# Fitting a minibinder to a UBX domain-containing protein

A leucine on a short helix lies at the centre of this binding site, next to a tryptophan and among polar and acidic side chains. The target is a UBX domain-containing protein from Haemonchus placei, and the binder is an 87-residue helical minibinder that meets it with helices 1 and 4.

Target sequence: MCISRRGGLIFFICFFKEARKAKASGLPPPEASAPTQASSSPAPKTEYKEAMIQVRLPSGQAVRQSFGASEPLSAVRLWLEINHSDGTPFSLLMPFPRKLMTDEDYDKPLKELGLVPSANFVMTR

Starting binder: SNRRHWRILIRIFRQIAKIAGRFRREMRRFKRRFKRNAGESEESIRELAEELRRIVKEMLKKSGKSQRRPLRRKYRYLEKLLRKMDQ

Co-folded model of the target and the binder:
Amino acid sequence: MCISRRGGLIFFICFFKEARKAKASGLPPPEASAPTQASSSPAPKTEYKEAMIQVRLPSGQAVRQSFGASEPLSAVRLWLEINHSDGTPFSLLMPFPRKLMTDEDYDKPLKELGLVPSANFVMTR
Amino acid sequence: SNRRHWRILIRIFRQIAKIAGRFRREMRRFKRRFKRNAGESEESIRELAEELRRIVKEMLKKSGKSQRRPLRRKYRYLEKLLRKMDQ
């Protein structure tokens, strides 16, 4: 029942118990995605040790998750396979610049791929 | 069939191996077993997933801060995988 289609948030035993950072405006904390103001604002000067990864699913829905900058891209793929895929083969496409991620890329850490502090993908079949 | 579950389990296994150097050889051995036994019964896959879950629990006891979050995430993925196989 907890993995029924009703809500991909059923794996709530993690910190994502339906609290997808439910933010109102449908936008997670904006500062997490782009540290463009990291130098100007009196914001926290935390270096980007994490990446906010957004993936557009074939349904049109966008899902987001933070990953450590040293984690491999395959961690992102695994997250999608577990939480947002029914087992159908899929690929990750970076839409700009346009690049279809390869097996070689999946073993590289997010920071090496230039995906820190944030990146967008499209799940394709 | 069980190919999806095989692939997920191998991927979790590889990521855990990257975190724990001591277990890297053991996990390569397990990966070779998975490939050789592709199409094995769901029960065999469940047993391996349960064993891997136990290993991750042990690794969590030894992990530092930077690895604890990724390891805890892998533990949850294994629990979800096991649940899917029960359905």

All structures and outcomes here come from computation, and none from laboratory measurement. Each candidate is made from the parent sequence, meaning the best design so far, and is compared with it. Mutations are always in the binder and carry forward only when a candidate becomes the parent.

## The acidic rim and the central helix

Q: Arg69, on helix 4, forms a salt bridge with target Glu50, while Glu79 has no lasting target contact. What comes of aspartate in place of Arg69 and histidine in place of Glu79?

A: The candidate scores below the parent sequence and cannot be placed reliably on the target. Aspartate probably turns an attraction to target Glu50 into repulsion, though the histidine may also contribute.

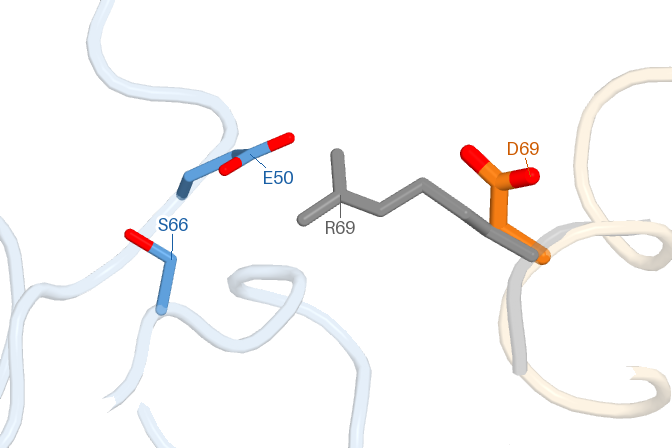
Aspartate in place of Arg69, overlaid on the parent's pose near target Glu50 and Ser66, with the old side chain gray, the new one orange and target residues blue. Throughout, dashed lines are the polar contacts of just the one model drawn; the text goes by what most predictions agree on, which may be fewer bonds.

Q: On helix 1, Arg11 touches target Leu78 and pairs with Glu81, close to the target's positive Arg77. Gln15 hydrogen-bonds to the backbone of target Ser74 and touches Ala75. How about tyrosine in place of Arg11 and asparagine in place of Gln15?

A: Predicted binding is far stronger, and this becomes the parent sequence. In a shifted pose, Tyr11 lies against target Arg77 and Leu78 and hydrogen-bonds to that arginine. Asn15 bonds to target Ser74 and touches Pro72 and Ala75. Replacing a repelled charge with a neutral ring plausibly helps, but the two mutations share the credit.

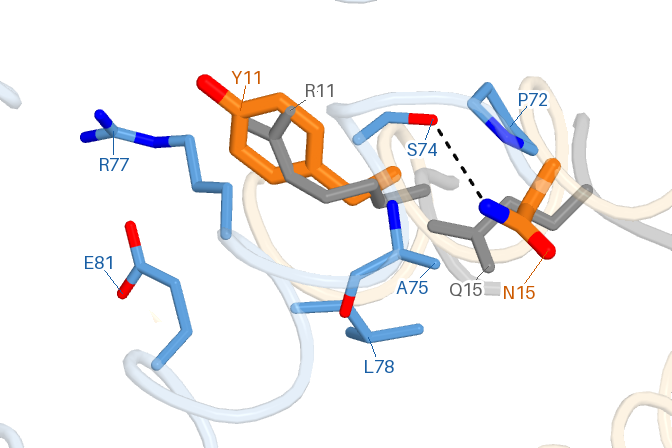
Tyrosine in place of Arg11 and asparagine in place of Gln15, with target Ser74, Ala75, Arg77 and Leu78.

Q: Tyr11 now meets target Arg77 and Leu78, and Pro70 rests on target Glu71. What follows from arginine in place of Tyr11 and isoleucine in place of Pro70?

A: This candidate scores far below its parent, with no dependable pose. Returning a positive charge beside target Arg77 is a likely cause.

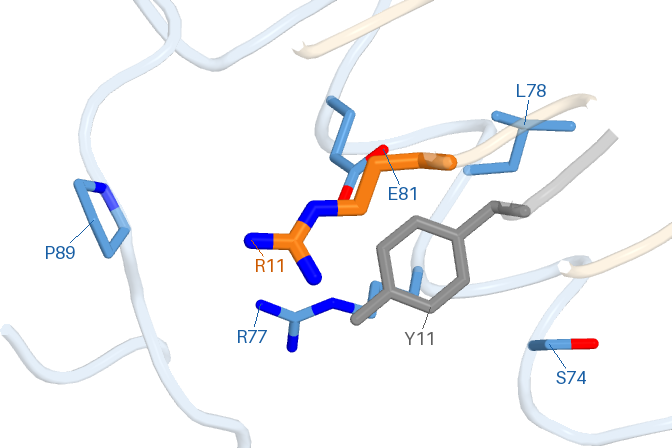
Arginine in place of Tyr11, near target Arg77, Leu78 and Glu81.

Q: Arg4 bonds to the backbone of target Glu81 and touches Gly87, while Arg69 pairs with target Glu50. What do histidine in place of Arg4 and glutamine in place of Arg69 give?

A: A much weaker binder is expected, and its placement is uncertain. Neutral glutamine cannot keep the salt bridge to target Glu50, which may account for the loss.

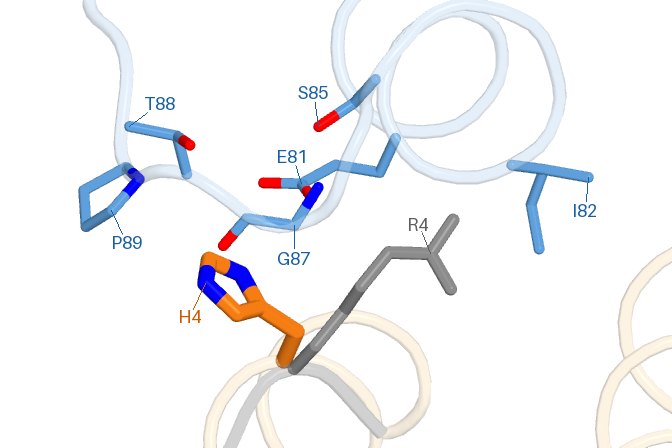
Histidine in place of Arg4, overlaid on the parent's pose near target Glu81 and Gly87.

Q: The binder's Ser66 and Gln67, on helix 4, make no consistent contact with the target. How does it fare with glutamate in place of Ser66 and serine in place of Gln67?

A: Predicted binding is weaker. Neither new residue engages the target, and binder Asn15 even gains a bond to the backbone of target Ser74, so the contacts do not explain the result.

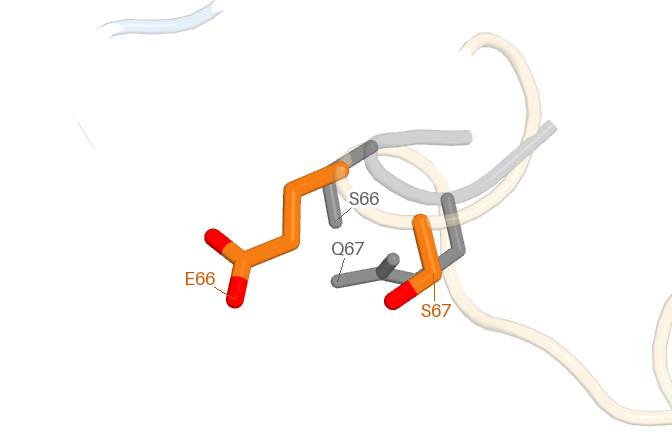
Glutamate in place of Ser66 and serine in place of Gln67, with no target residue near enough to draw.

Q: Arg4 meets target Glu81 and Gly87, Pro70 touches target Glu71, and Arg28 on helix 2 has no regular target partner. What about histidine in place of Arg4, glutamate in place of Arg28 and isoleucine in place of Pro70?

A: The candidate scores above the parent sequence, and all three mutations carry forward. His4 keeps the arginine's contacts and adds a hydrogen bond to the side chain of target Glu81. Ile70 still touches target Glu71, and Glu28 stays unengaged. The binder's Ile8 and Tyr11 also settle against target Glu81, and its Tyr77 against target Trp79. This closer fit may explain the gain, though no mutation is isolated. It also suggests that the earlier losses involving His4 and Ile70 came from their companion mutations.

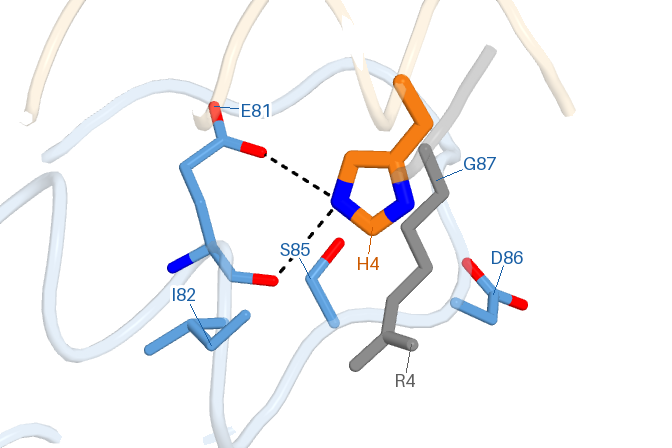
Histidine in place of Arg4, beside target Glu81, Ser85 and Gly87.

## Around the target's Leu78 and Ile82

Q: Tyr11 lies across target Ser74, Arg77, Leu78 and Glu81. A turn along helix 1, Arg14 touches target Phe15 and pairs with Asp107. What happens with lysine in place of Tyr11 and histidine in place of Arg14?

A: Predicted binding is far weaker, and no clear pose emerges. Lysine probably repels target Arg77, while the shorter, mostly neutral histidine is a poor partner for target Asp107.

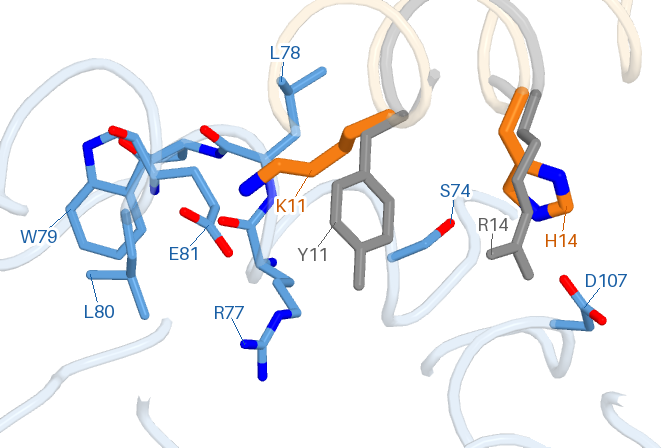
Lysine in place of Tyr11 and histidine in place of Arg14, overlaid on the parent's pose near target Arg77 and Asp107.

Q: On helix 4, Ile70 touches target Glu71, and Tyr77 covers target Leu78, Trp79 and Ile82. How do aspartate in place of Ile70 and methionine in place of Tyr77 fare?

A: Together they score far below the parent, without a trustworthy pose. Aspartate would set one acid against another, and flexible methionine may cover the hydrophobic patch less well than a ring.

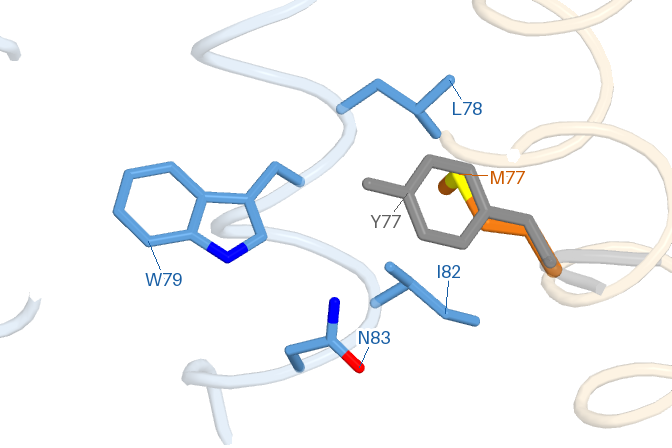
Methionine in place of Tyr77, overlaid on the parent's pose near target Leu78, Trp79 and Ile82.

Q: His4 bonds to target Glu81, Arg73 meets target Gln65 and the Ser66 backbone, and Lys74 pairs with target Glu71 while touching Leu78. What results from glutamine in place of His4, methionine in place of Arg73 and glutamate in place of Lys74?

A: The candidate is expected to be a far weaker binder, and its position is unresolved. Helix 4 loses positive charge and gains an acid near target Glu71, so repulsion is one plausible cause.

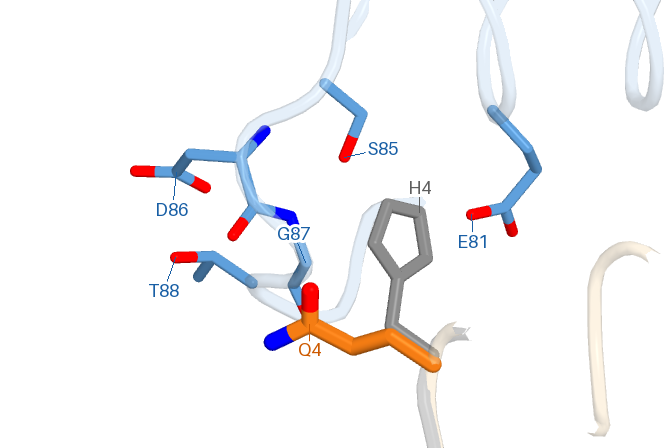
Glutamine in place of His4, overlaid on the parent's pose near target Glu81 and Gly87.

Q: Arg7, on helix 1, pairs with target Glu81 and bonds to the Gly87 backbone. Arg14 meets target Phe15 and Asp107. What about tyrosine in place of Arg7 and threonine in place of Arg14?

A: This scores far below the parent sequence. The binder shifts, and neither new side chain keeps hold of the target. Giving up those salt bridges with nothing in return is the likely cost.

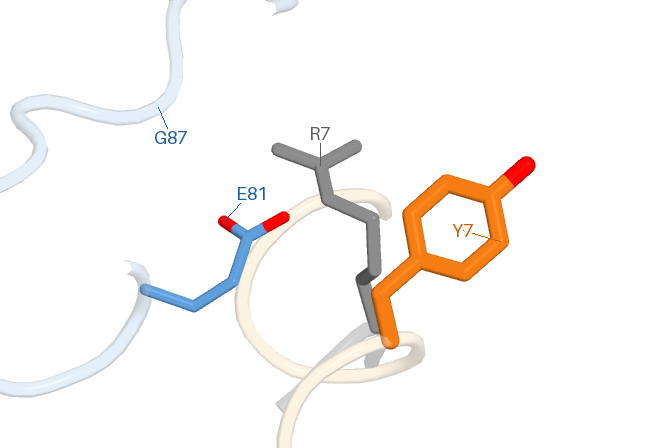
Tyrosine in place of Arg7, with target Glu81 and Gly87.

Q: The binder's Tyr11 and Tyr77 both touch target Leu78, the former also bonding to target Arg77 and the latter reaching target Trp79 and Ile82. What do phenylalanine in place of Tyr11 and serine in place of Tyr77 do?

A: They make predicted binding much weaker and leave the pose in doubt. Serine is probably too small to cover the hydrophobic patch, and any cost of losing the hydroxyl at position 11 cannot be separated out.

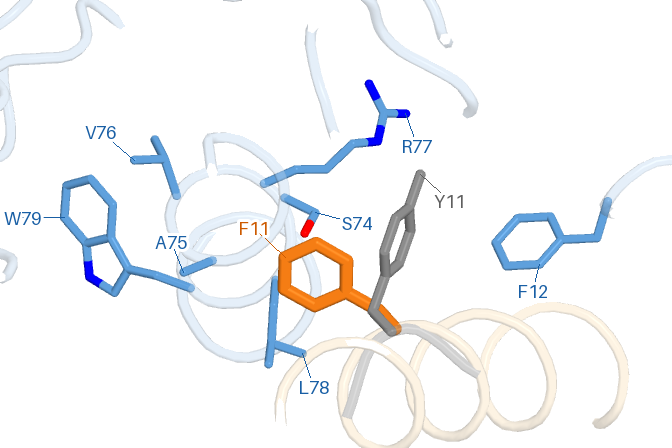
Phenylalanine in place of Tyr11, overlaid on the parent's pose near target Ser74, Arg77 and Leu78.

Q: Tyr11 bonds to target Arg77, Arg73 bonds to the backbone of target Ser66, and Lys74 pairs with target Glu71. What follows from glutamate in place of Tyr11, tyrosine in place of Arg73 and alanine in place of Lys74?

A: A far weaker binder is predicted, with no settled placement. Glutamate might complement target Arg77 but lacks the ring's broad surface. The helix 4 mutations could equally be responsible.

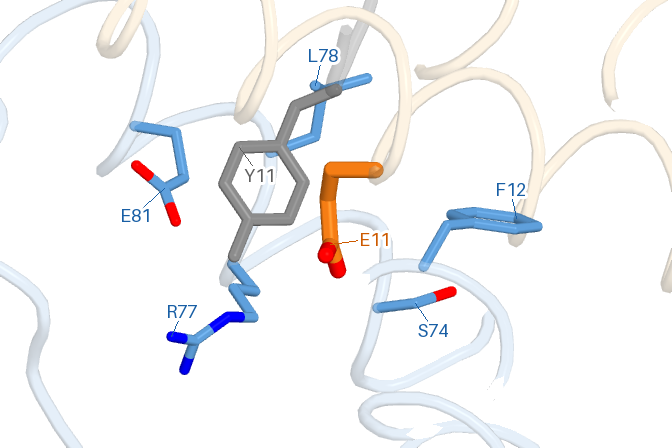
Glutamate in place of Tyr11, near target Arg77, Leu78 and Glu81.

Q: Along helix 1, Tyr11 rests on the target's central helix, Arg14 pairs with target Asp107, and Lys18 touches target Pro72. How about tryptophan in place of both Tyr11 and Arg14, with tyrosine in place of Lys18?

A: The candidate scores far below its parent. In an altered pose, Trp11 touches target Phe16, Ser74, Arg77 and Leu78, and Tyr18 stays on target Pro72, but Trp14 finds no stable partner. Aromatic bulk apparently does not make up for the lost salt bridge.

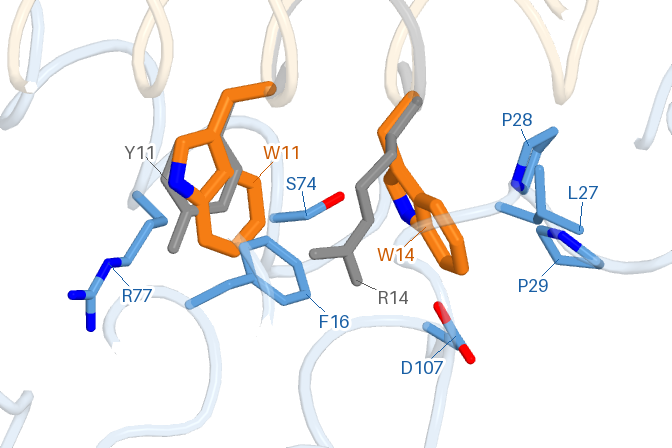
Tryptophan in place of Tyr11 and Arg14, with the old binder overlaid on the new pose near target Phe16, Arg77 and Asp107.

Q: Tyr77 covers target Leu78, Trp79 and Ile82, while nearby Lys80 touches target Ile82 and hydrogen-bonds to Asn83. What comes of phenylalanine in place of Tyr77 and glutamine in place of Lys80?

A: Predicted binding is far weaker, and the complex cannot be modelled with confidence. Lysine's reach to target Asn83 may matter. So may the tyrosine hydroxyl, although the parent's contacts give it no clear role.

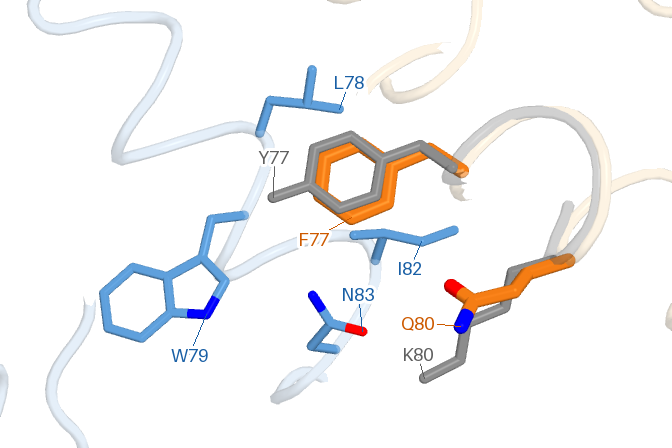
Phenylalanine in place of Tyr77 and glutamine in place of Lys80, overlaid on the parent's pose near target Ile82 and Asn83.

Q: Ile12 sits against target Leu78, and Asn15 bonds to target Ser74 while touching Ala75. What happens with tyrosine in place of Ile12 and valine in place of Asn15?

A: The pair scores far below the parent sequence and yields no reliable pose. Tyrosine may crowd target Leu78, and valine's side chain cannot hydrogen-bond to the serine.

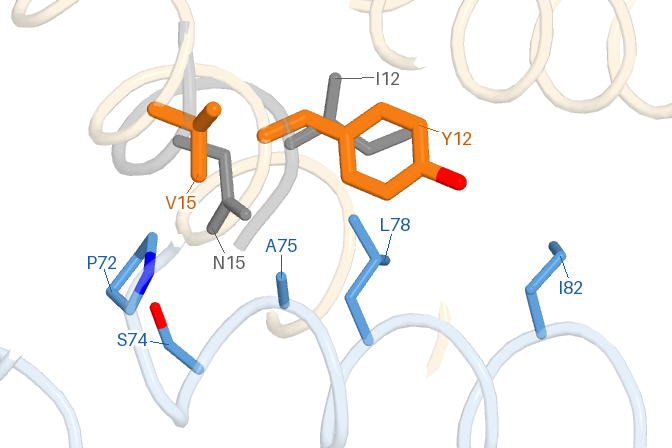
Valine in place of Asn15 and tyrosine in place of Ile12, overlaid on the parent's pose near target Ser74, Ala75 and Leu78.

## The target's Glu81 and its surroundings

Q: His4 bonds to target Glu81, Asn15 bonds to target Ser74, and the binder's Leu81 only grazes target Ile82. What results from tyrosine in place of His4, aspartate in place of Asn15 and valine in place of Leu81?

A: Binding is predicted to be much weaker, with the placement unclear. Tyrosine may be too long to reproduce histidine's bonds, and aspartate lacks asparagine's donor group, but the causes remain entangled.

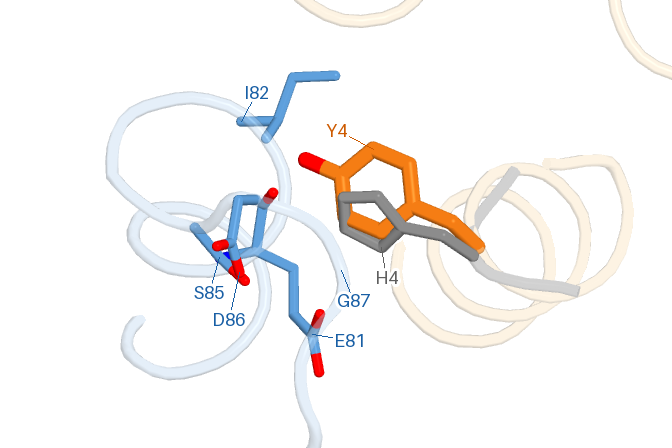
Tyrosine in place of His4, overlaid on the parent's pose near target Glu81, Ser85 and Gly87.

Q: Arg7 pairs with target Glu81 and bonds to the Gly87 backbone, while Lys74 pairs with target Glu71 and touches Leu78. What do isoleucine in place of Arg7 and asparagine in place of Lys74 give?

A: The candidate is expected to be a stronger binder and becomes the parent sequence. Ile7 nestles against target Phe11 and Glu81, while Asn74 just brushes target Leu78. Binder Arg14 gains a salt bridge to target Asp103, and Asn15 engages target Ser74 more fully. Hydrogen bonds to target Arg77 and Ser66 disappear, as does contact with Trp79. The new packing and pairing seem to outweigh these losses, though neither mutation is tested alone.

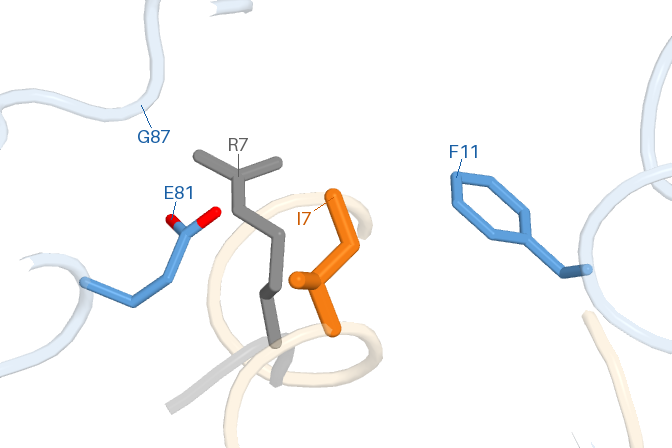
Isoleucine in place of Arg7, with target Phe11, Glu81 and Gly87.

Q: Tyr11 now touches target Ser74, Arg77 and Leu78, and Tyr77 touches target Leu78 and Ile82. How do arginine in place of Tyr11 and phenylalanine in place of Tyr77 fare?

A: They score far below the parent, with no convincing pose. Repulsion from target Arg77 is again plausible, but both mutations have appeared in poorly scoring candidates.

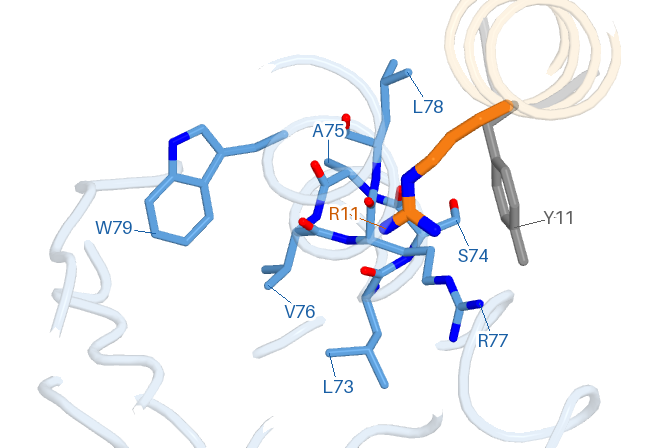
Arginine in place of Tyr11, overlaid on the parent's pose near target Ser74, Arg77 and Leu78.

Q: Tyr11 lies on target Arg77 and Leu78, binder Phe13 has no persistent target contact, and Arg69 pairs with target Glu50 and Glu71. What about arginine in place of Tyr11, histidine in place of Phe13 and glutamine in place of Arg69?

A: Predicted binding is far weaker. The binder moves, and Arg11 pairs with target Glu81 but sits close to the like charge of Arg77. His13 and Gln69 hold nothing on the target, and His4 loses its bond to the side chain of target Glu81. Repulsion and the lost Arg69 salt bridges probably both contribute.

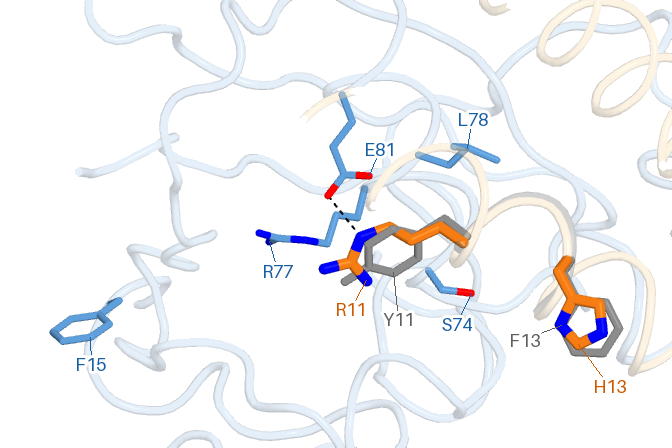
Arginine in place of Tyr11 and histidine in place of Phe13, with target Phe15, Arg77 and Glu81.

## The whole interface

The best design is the candidate that introduces Ile7 and Asn74, inheriting His4, Tyr11, Asn15, Glu28 and Ile70. It scores far above the starting binder, and its interface is predicted with confidence.

Final binder: SNRHHWIILIYIFRNIAKIAGRFRREMERFKRRFKRNAGESEESIRELAEELRRIVKEMLKKSGKSQRRILRRNYRYLEKLLRKMDQ

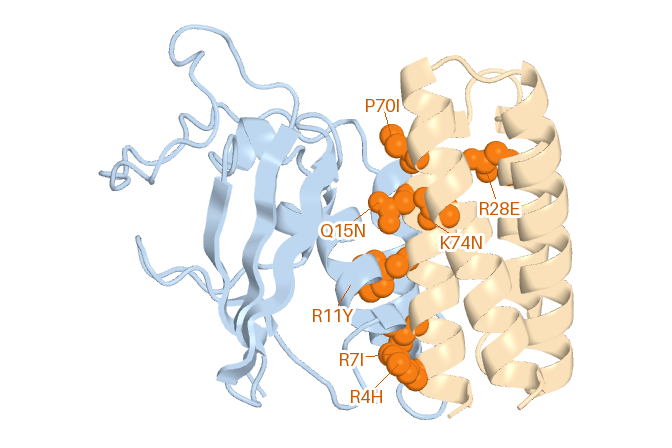
The final complex, with the target pale blue, the binder pale orange and side chains that differ from the start as orange spheres.

Because every candidate combines mutations, preferences at single positions are inferences. The predictions favor an uncharged centre: binder Tyr11 across target Arg77 and Leu78, with binder Ile8, Ile12 and Tyr77 covering the patch formed by target Leu78 and Ile82. The binder's Ile7 and Ile10 extend this hydrophobic surface to target Phe11.

Around that centre, they favor compact hydrogen-bonding residues, with His4 at target Glu81 and Asn15 at target Ser74. Long positive side chains suit the rim: Arg14 for target Asp103 and Asp107, Arg69 for target Glu50 and Glu71, Arg73 for target Glu71, and Lys80 for target Asn83.

The predictions disfavor candidates with a charge at binder position 11, acids facing target Glu50 or Glu71, or replacements for binder Arg14, Arg69 or Tyr77. Some salt bridges can be spared, as at binder positions 7 and 74, apparently when new packing and neighbouring contacts repay the loss.